Antibody recognition of an HTH hxlR-type domain

A glutamate stands at the end of a target helix, offering a charged tip, a stretch of hydrocarbon and a backbone available for hydrogen bonding. It belongs to an HTH hxlR-type domain-containing protein from Enterococcaceae, and the binder facing it is an antibody Fv. All structures and outcomes here are computed, and none is confirmed by experiment.

Target sequence: METKKINYTLCPKFEKAFSILGKKWNGLIIDVLLEEHGQRFVELSKTIPMLSDRVLAERLKELEEEQIVKKEEHLYVLTDKGVALQESFASVKRWSEEWCDAKEA

Starting heavy and light chains: VH: EVQLQQSGAEIVRSGASVKLSCAASGFTSTKFFMHWVKQRPEQGLEWIGWITLSYGVTAYAPKFQGKATMTADTSSNTAYLQLSRLTSEDTAVYFCNGRDLYSVRGPFQYWGQGTTLTVSS VL: DVLMTQTPLSLPVSLGDQASISCRSSQSLVGMSGKNKLEWYLQKPGQSPKLLIYKASNRQSGVPDRFSGSGSGTDFTLKISRVEAEDLGVYYCFQNLYLPYTFGGGTKLEIK

Modelled complex:
């Protein structure tokens, strides 16, 4: 007699959302654009100095493919899909201010 | 030149609803956030929320969730503020404020003239 | 919510005086870009608010240079070097870093 295996499936839409938002730098890039709409590449690079230009370019391309960011007249801007993250990010920021320690050695 | 024209003064009974409008003209940019601001006599300014004119994406102050509903009509470049279940606390002047947050030319803003809402018993 | 506290509530002045208005926030207003998301507005009687200062210290186009903004973090100041009659009205600070965005309670600049 074979033992029946049980498989669990994550919510596909939520799994997709975290495949984007859980990738290093994506949240910070989005948050910079939520704060200051319309940034040149060099401005984003200066705002996140820990992020190399090569990785920044790669992340921006990925965010464009996900239709969260687009490029208009040499500026990176949020789409309406990207702007819709405003309230979600506000909630995460409130949570982080209460529960997270920012000072690291 | 962008101009924001708000709808005229309203006198509305307590318990009813009202829909205020803010029409943008001279608009050459597709990237506007329309903010709504409430002002009661001697109580200053309160931010209600914003809506994008392009796709109608919104953010609300928690105090106004369930009270206010913002919508937009992209064909007429008009934003709407609907207020429901009116009480005397809703008697105020309501301003729209358009902000161009995607422009290379910086964060320019434009104000409507304000709409006075009076809620009667 | 970020509490914005303005002082004084009323500021009587003589024309030509220097005026100084304080705004204090309950949280730092320094964004990820290193810029303070703090604005100053003037509302004259019967008019819509008018933006004077953005990002704490940048004068909006068309605002006279007698207006200056300063401060960082939680403490901000608007100064008017020589008050003119057209400067009278209610001044508001406004933060646009944290949702919901919030105004200070206002400071009425008026003639003695």
């Amino acid at each position: 007699m074979e033992t029946k295996k049980i498989n669990y499936t994550l919510c596909p839409k939520f799994e997709k959302a975290f495949s984007i938002l859980g990738k290093k730098w994506n949240g910070l890039i989005i948050d910079v654009l939520l704060e200051e709409h319309g940034q040149r590449f060099v401005e984003l690079s200066k705002t996140i100095p820990m992020l190399s230009d090569r990785v920044l370019a790669e992340r921006l391309k990925e965010l464009e493919e996900e239709q969260i960011v687009k490029k208009e007249e040499h500026l990176y801007v949020l789409t309406d899909k990207g702007v819709a993250l405003q309230e979600s990010f506000a909630s995460v920021k409130r949570w982080s201010e209460e529960w997270c320690d920012a000072k690291e050695a | 030149e962008v101009q924001l024209q708000q709808s005229g003064a309203e006198i509305v009974r307590s318990g009813a609803s009202v829909k205020l409008s803010c029409a943008a003209s001279g608009f050459t940019s597709t990237k506007f956030f329309m903010h709504w601001v409430k002002q009661r006599p001697e109580q200053g300014l309160e931010w209600i929320g914003w809506i994008t004119l392009s796709y109608g994406v919104t953010a609300y102050a928690p105090k106004f969730q369930g009270k206010a509903t913002m919508t937009a009509d992209t064909s007429s470049n008009t934003a709407y503020l609907q207020l429901s279940r009116l009480t005397s606390e809703d008697t105020a002047v309501y301003f729209c404020n358009g902000r161009d947050l995607y422009s290379v030319r910086g964060p320019f803003q434009y104000w409507g003239q304000g709409t006075t809402l009076t809620v009667s018993s | 919510d970020v509490l914005m506290t303005q002082t004084p509530l009323s500021l009587p002045v003589s024309l030509g005086d220097q005026a100084s208005i304080s705004c204090r926030s309950s949280q730092s207003l320094v964004g990820m870009s290193g810029k303070n998301k703090l604005e100053w507005y003037l509302q004259k009687p019967g008019q819509s608010p008018k933006l004077l200062i953005y990002k704490a210290s940048n004068r909006q186009s068309g605002v006279p240079d007698r207006f200056s903004g300063s401060g960082s973090g939680t403490d901000f100041t608007l100064k008017i070097s020589r008050v003119e009659a057209e400067d009278l009205g209610v001044y508001y600070c406004f933060q646009n870093l944290y949702l919901p965005y919030t105004f200070g309670g206002g400071t009425k600049l008026e003639i003695k």

Numbering runs sequentially along each chain, without an antibody numbering scheme. Initially, the light chain meets that glutamate, target Glu35, and its neighbor Glu36, while the heavy chain covers target His37 and the helix bearing Asp80, Val83, Gln86 and Glu87. Each variant is made from, and compared with, the baseline, the best design up to that point.

(1) With heavy-chain Leu101→Arg introduced in CDR-H3, predicted affinity rises. The leucine rests against target His37, whereas the arginine forms a salt bridge with target Asp80. Heavy-chain Thr52 also gains a hydrogen bond and close contact with Asp80. A long cationic side chain suits this acidic surface, and the fuller engagement of Asp80 plausibly accounts for the gain. This variant becomes the baseline.

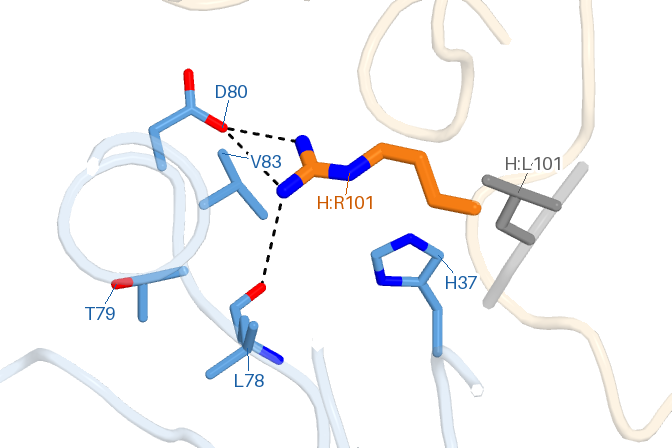
Heavy-chain Leu101→Arg, with the old side chain in gray, the new in orange, and target His37, Asp80 and Val83 among the residues in blue. These views use one predicted model apiece and draw its polar contacts as dashes; only those that persist from model to model count as bonds in the text.

(2) Carrying light-chain Lys37→Tyr in CDR-L1, the modelled complex appears far less stable than the baseline. The lysine hydrogen-bonds to the backbone of target Glu35 and forms a salt bridge with Glu36. Tyrosine gives up the positive charge, but the variant has no reliable placement on the target, so contacts cannot establish the cause. The mutation is not kept.

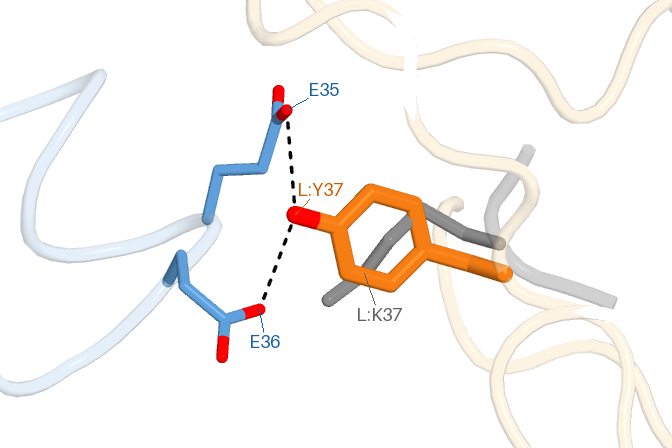
Light-chain Lys37→Tyr beside target Glu35 and Glu36.

(3) Were the binder to take on light-chain Gly31→Glu in CDR-L1, the expected result would be a large loss of binding. The glycine only grazes target Glu35, and the variant settles into no dependable pose. A side chain here may crowd the loop, and a carboxylate could also be repelled by target Glu35 and Glu36. Glycine stays.

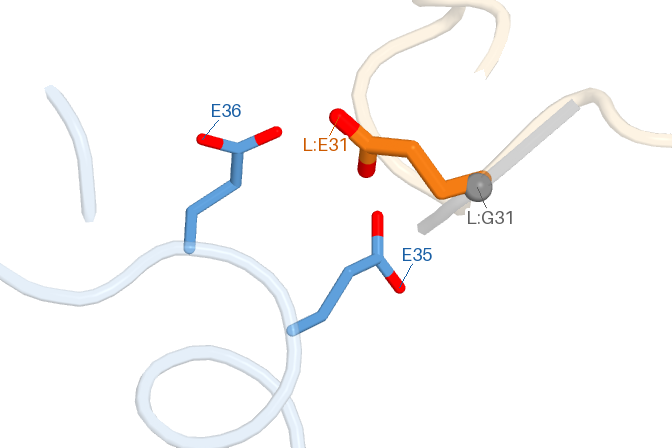
Light-chain Gly31→Glu near target Glu35 and Glu36, with the variant laid onto the earlier design's pose.

(4) The variant with heavy-chain Ala59→Thr in CDR-H2 is predicted to bind on a par with the baseline. Both side chains lie against target Glu87. Light-chain Met32 gains contact with target Glu35, while light-chain Leu99 loses target Ala90. The position seems to have room for a small branched residue without profiting from it, and alanine is retained.

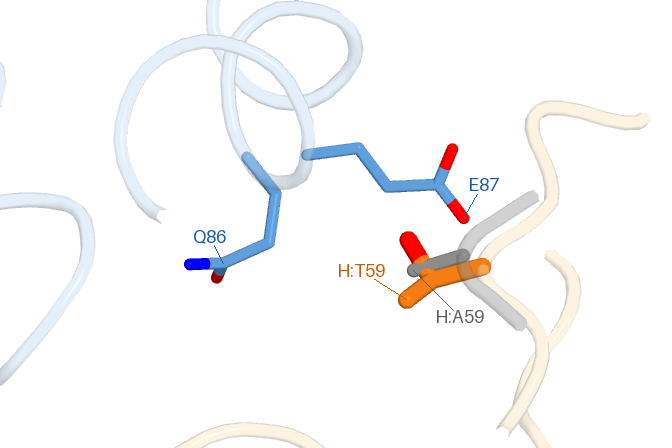
Heavy-chain Ala59→Thr beside target Gln86 and Glu87.

(5) Taken on its own, light-chain Leu99→Val in CDR-L3 appears to disfavor binding in the model. Leucine spans target Gln86 and Ala90, one helical turn apart, but valine reaches only Gln86. The shorter side chain probably covers too little of the helix face. Leucine remains.

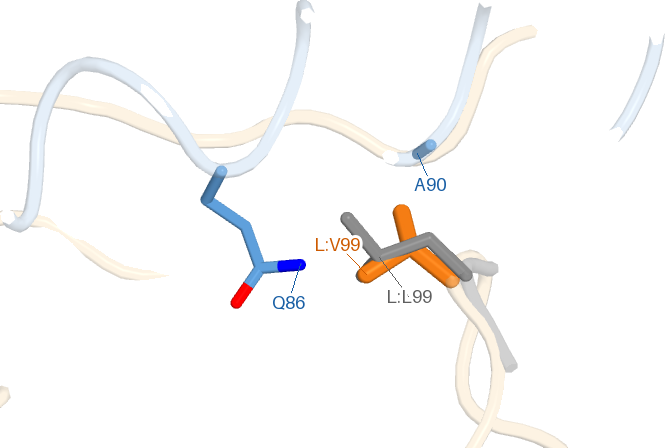
Light-chain Leu99→Val against target Gln86 and Ala90.

(6) With heavy-chain Tyr55→Gly in CDR-H2 and heavy-chain Tyr102→Trp in CDR-H3 introduced together, computed affinity rises. Position 55 loses its ring contact with target Asp80 but keeps its backbone hydrogen bond there, which needs no side chain. At position 102, the tyrosine hydrogen-bonds to target Glu72 and touches Val77, while the broader tryptophan lies across Lys70, Glu72 and Val77. Light-chain Ser33 and Leu99 gain backbone hydrogen bonds to target Glu35 and Arg94, respectively, and heavy-chain Thr52 no longer nestles against Asp80. Neither mutation can be credited alone, and both enter the baseline.

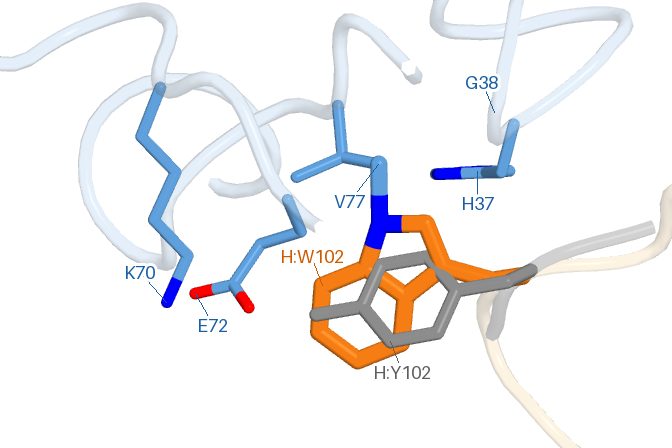
Heavy-chain Tyr102→Trp near target Lys70, Glu72 and Val77.

(7) Carrying light-chain Gly31→Leu, the complex is predicted to be less stable than the baseline. Where glycine hardly meets target Glu35, leucine presses against both Glu35 and Glu36, and light-chain Met32 and Leu99 add contacts with target Glu35 and Glu87. However, light-chain Lys37 loses its salt bridge to Glu36, and the backbone hydrogen bonds just gained by Ser33 and Leu99 disappear. Even uncharged bulk here seems to displace more useful polar contacts. The baseline is unchanged.

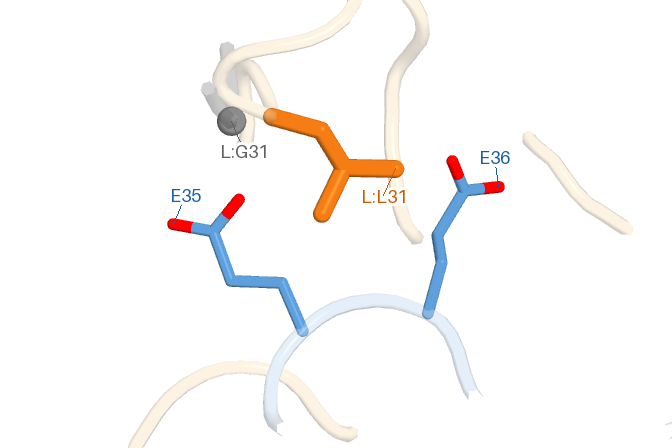
Light-chain Gly31→Leu beside target Glu35 and Glu36.

(8) Were heavy-chain Trp102→Ile adopted, the model would anticipate essentially no change in binding. Isoleucine keeps the contact with target Val77 and gives up those with Lys70 and Glu72. In this baseline, then, the ring's wider coverage appears dispensable, a reason for caution in attributing the gain of variant 6 to it. Tryptophan is retained.

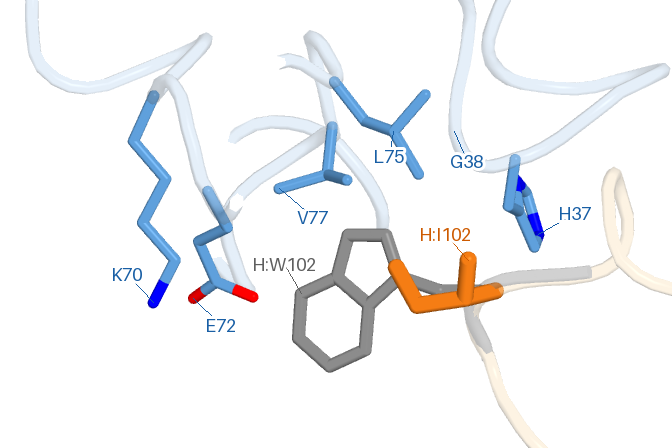
Heavy-chain Trp102→Ile near target Lys70, Glu72 and Val77.

(9) The variant combining heavy-chain Ala59→Gly with light-chain Leu97→Ala in CDR-L3 is predicted to bind far more loosely than the baseline. Ala59 touches target Glu87 and Leu97 touches target Glu35, and neither smaller replacement holds a steady contact. The backbone hydrogen bonds of light-chain Ser33 and Leu99 are also lost. Trimming both residues may remove support from two parts of the site at once, although their shares cannot be separated. Both mutations are discarded.

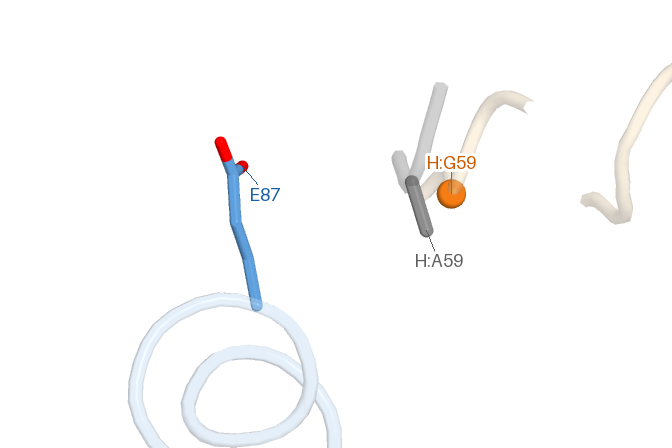
Heavy-chain Ala59→Gly beside target Glu87.

(10) By itself, heavy-chain Val104→Ile in CDR-H3 appears binding-neutral in the prediction. Valine touches target Leu75, whereas isoleucine has no persistent partner despite its extra carbon. That hydrophobic contact seems to contribute little in this pose. Valine stays.

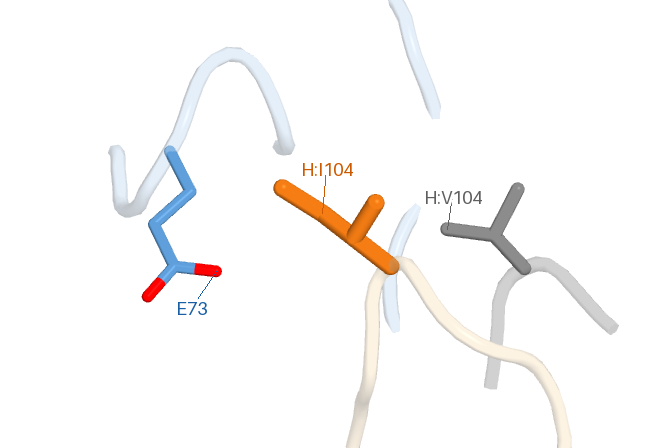
Heavy-chain Val104→Ile near target Glu73, with the old binder laid onto the new pose.

(11) With light-chain Pro100→Asp introduced in CDR-L3, predicted affinity holds steady. Neither residue makes lasting contact with the target, and the neighboring light-chain Leu99 merely exchanges target Gln86 for Glu87. The added charge finds no partner, which may explain its lack of effect. Proline is kept.

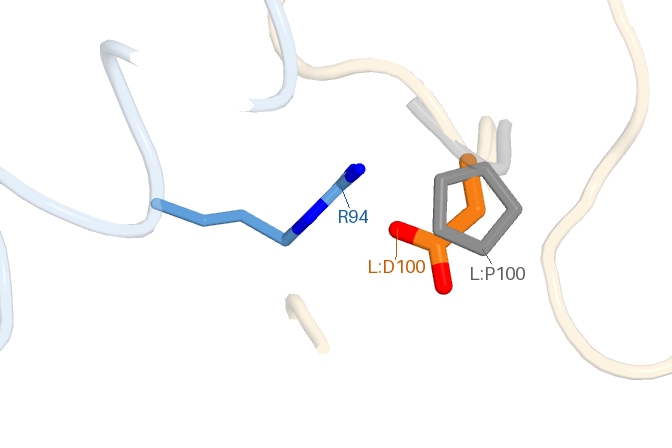
Light-chain Pro100→Asp near target Arg94.

(12) Carrying light-chain Lys37→Tyr, the modelled complex appears more stable than the present baseline. In place of the lysine's hydrogen bond to the target Glu35 backbone and salt bridge to Glu36, tyrosine hydrogen-bonds to both glutamates and lies against Glu35.

The heavy chain rearranges too. Its Trp50 and Trp102 gain hydrogen bonds to target Gln86 and the Leu78 backbone, respectively. Its Phe33 leaves target His37, its Val57 leaves Val83, its Arg101 loses the Asp80 salt bridge, and its Lys31 approaches the like charge of Lys70. This mutation fares far worse in variant 2, whose baseline differs only at heavy-chain positions 55 and 102. Its value therefore seems to depend on that background, perhaps through the seating of the whole Fv. It is carried forward.

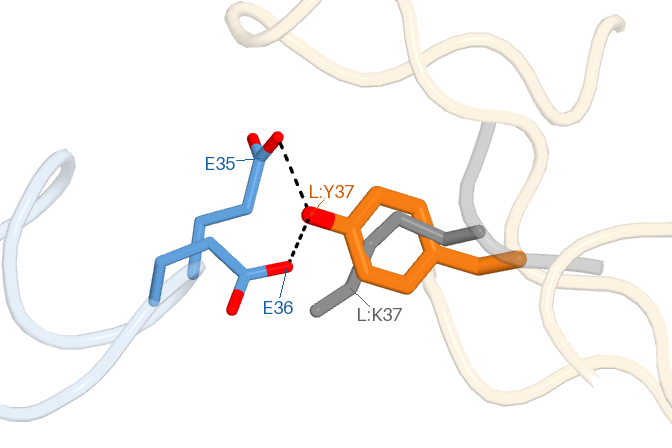
Light-chain Lys37→Tyr beside target Glu35 and Glu36.

(13) Should the binder take on light-chain Ser33→Tyr in CDR-L1, a large loss of binding is predicted. Serine hydrogen-bonds to target Glu35 through both backbone and side chain, while the tyrosine variant cannot be placed with confidence. A hydroxyl at the end of a large ring probably cannot stand in for one held close to the backbone. Serine remains.

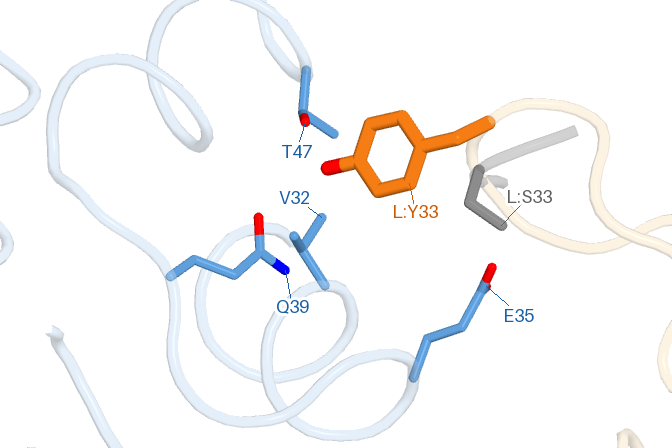
Light-chain Ser33→Tyr near target Val32, Glu35, Gln39 and Thr47, with the variant laid onto the earlier design's pose.

(14) The variant with heavy-chain Val104→Tyr is expected to bind more loosely than the baseline. Valine by now rests on target Val83 and Gln86, whereas tyrosine contacts Leu75. Heavy-chain Arg101 regains its salt bridge to target Asp80 and bonds to the Leu78 backbone, and heavy-chain Val57 returns to Val83. Against this, heavy-chain Trp50 and Trp102 lose their hydrogen bonds, and Trp102 leaves Asp80. The ring may be too large for the newer arrangement, pushing the binder toward the older one. Valine is retained.

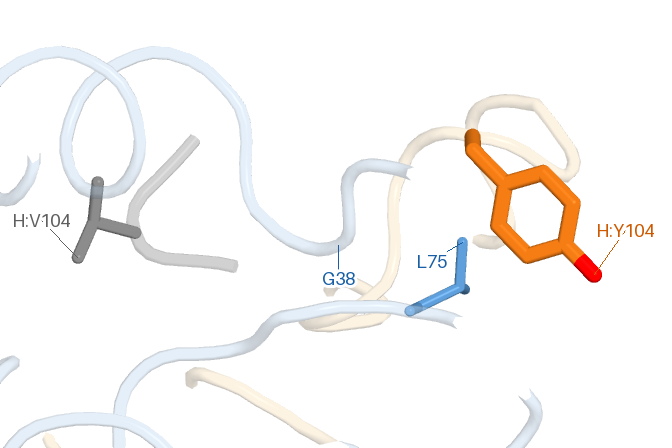
Heavy-chain Val104→Tyr near target Gly38 and Leu75, with the old binder laid onto the new pose.

(15) Taken together, heavy-chain Phe33→Leu in CDR-H1 and light-chain Gly31→Asp strongly disfavor binding in the model. In the baseline, the phenylalanine covers target Val83 and the glycine just brushes target Glu35. No trustworthy pose emerges for the variant. The earlier replacements of Gly31 make the aspartate a plausible cause, but the smaller hydrophobic side chain at position 33 may also contribute. Neither is kept.

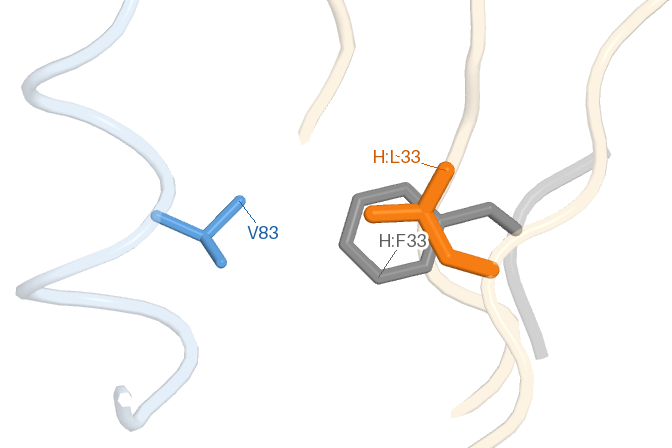
Heavy-chain Phe33→Leu beside target Val83.

(16) With light-chain Tyr101→Ile introduced in CDR-L3, computed affinity falls sharply. Tyrosine hydrogen-bonds to target Gln86, while isoleucine, with no polar group, makes no steady contact. Heavy-chain Trp50, Gly55 and Trp102 also lose their hydrogen bonds to target Gln86, Asp80 and Leu78, respectively, though Trp102 gains contact with Val77. The tyrosine seems to help hold a polar network shared between the chains, and it stays.

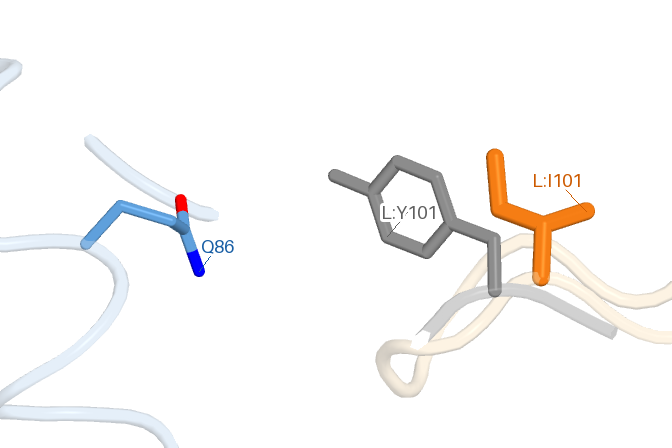
Light-chain Tyr101→Ile beside target Gln86.

(17) Carrying light-chain Tyr37→Trp, the complex is predicted to be about as stable as the baseline. Like tyrosine, tryptophan lies against target Glu35 and hydrogen-bonds to it, but it meets Glu36 by packing instead of a hydrogen bond. Either aromatic donor appears to serve in this background. Tyrosine is retained.

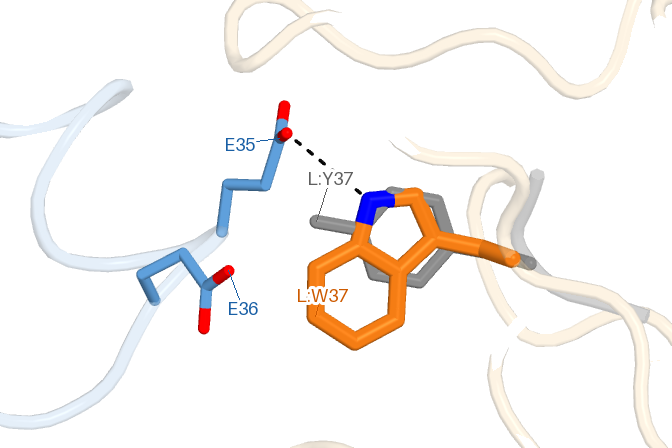
Light-chain Tyr37→Trp beside target Glu35 and Glu36.

The best design overall is variant 12, which carries heavy-chain Tyr55→Gly, Leu101→Arg and Tyr102→Trp with light-chain Lys37→Tyr. It is predicted to bind far better than the starting design, with moderate confidence in the modelled interface.

Final heavy and light chains: VH: EVQLQQSGAEIVRSGASVKLSCAASGFTSTKFFMHWVKQRPEQGLEWIGWITLSGGVTAYAPKFQGKATMTADTSSNTAYLQLSRLTSEDTAVYFCNGRDRWSVRGPFQYWGQGTTLTVSS VL: DVLMTQTPLSLPVSLGDQASISCRSSQSLVGMSGKNYLEWYLQKPGQSPKLLIYKASNRQSGVPDRFSGSGSGTDFTLKISRVEAEDLGVYYCFQNLYLPYTFGGGTKLEIK

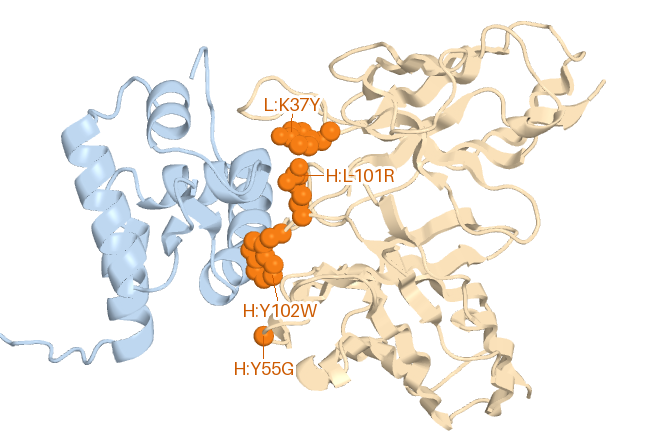
The whole final complex, with the target in pale blue, the binder in pale orange and the side chains that differ from the start as orange spheres.

Around target Glu35 and Glu36, the predictions favor hydrogen-bond donors and nearby positive charge. Light-chain position 33 suits a small serine, and position 37 suits tyrosine or tryptophan, with tyrosine's benefit seen only once heavy-chain Gly55 and Trp102 are present. Light-chain Lys35 and Lys55 form salt bridges with Glu36, while light-chain Met32 and heavy-chain Arg105 enclose Glu35.

Along the target helix from Asp80 to Ala90, the predictions favor hydrophobic cover secured by hydrogen bonds. Heavy-chain Phe33, Trp50, Trp102 and a compact Val104 gather around Val83, and light-chain position 99 needs leucine's reach to Ala90. Target Gln86 takes hydrogen bonds from light-chain Tyr101 and heavy-chain Trp50, while Asp80 and Glu87 bond to the heavy-chain backbone at positions 55 and 60. Heavy-chain Arg101 helps when introduced, but its salt bridge is absent from the final model.

The predictions argue against acidic or bulky replacements for light-chain Gly31, tyrosine at light-chain 33 or heavy-chain 104, loss of the polar ring at light-chain 101, and trimming heavy-chain Ala59 and light-chain Leu97 together.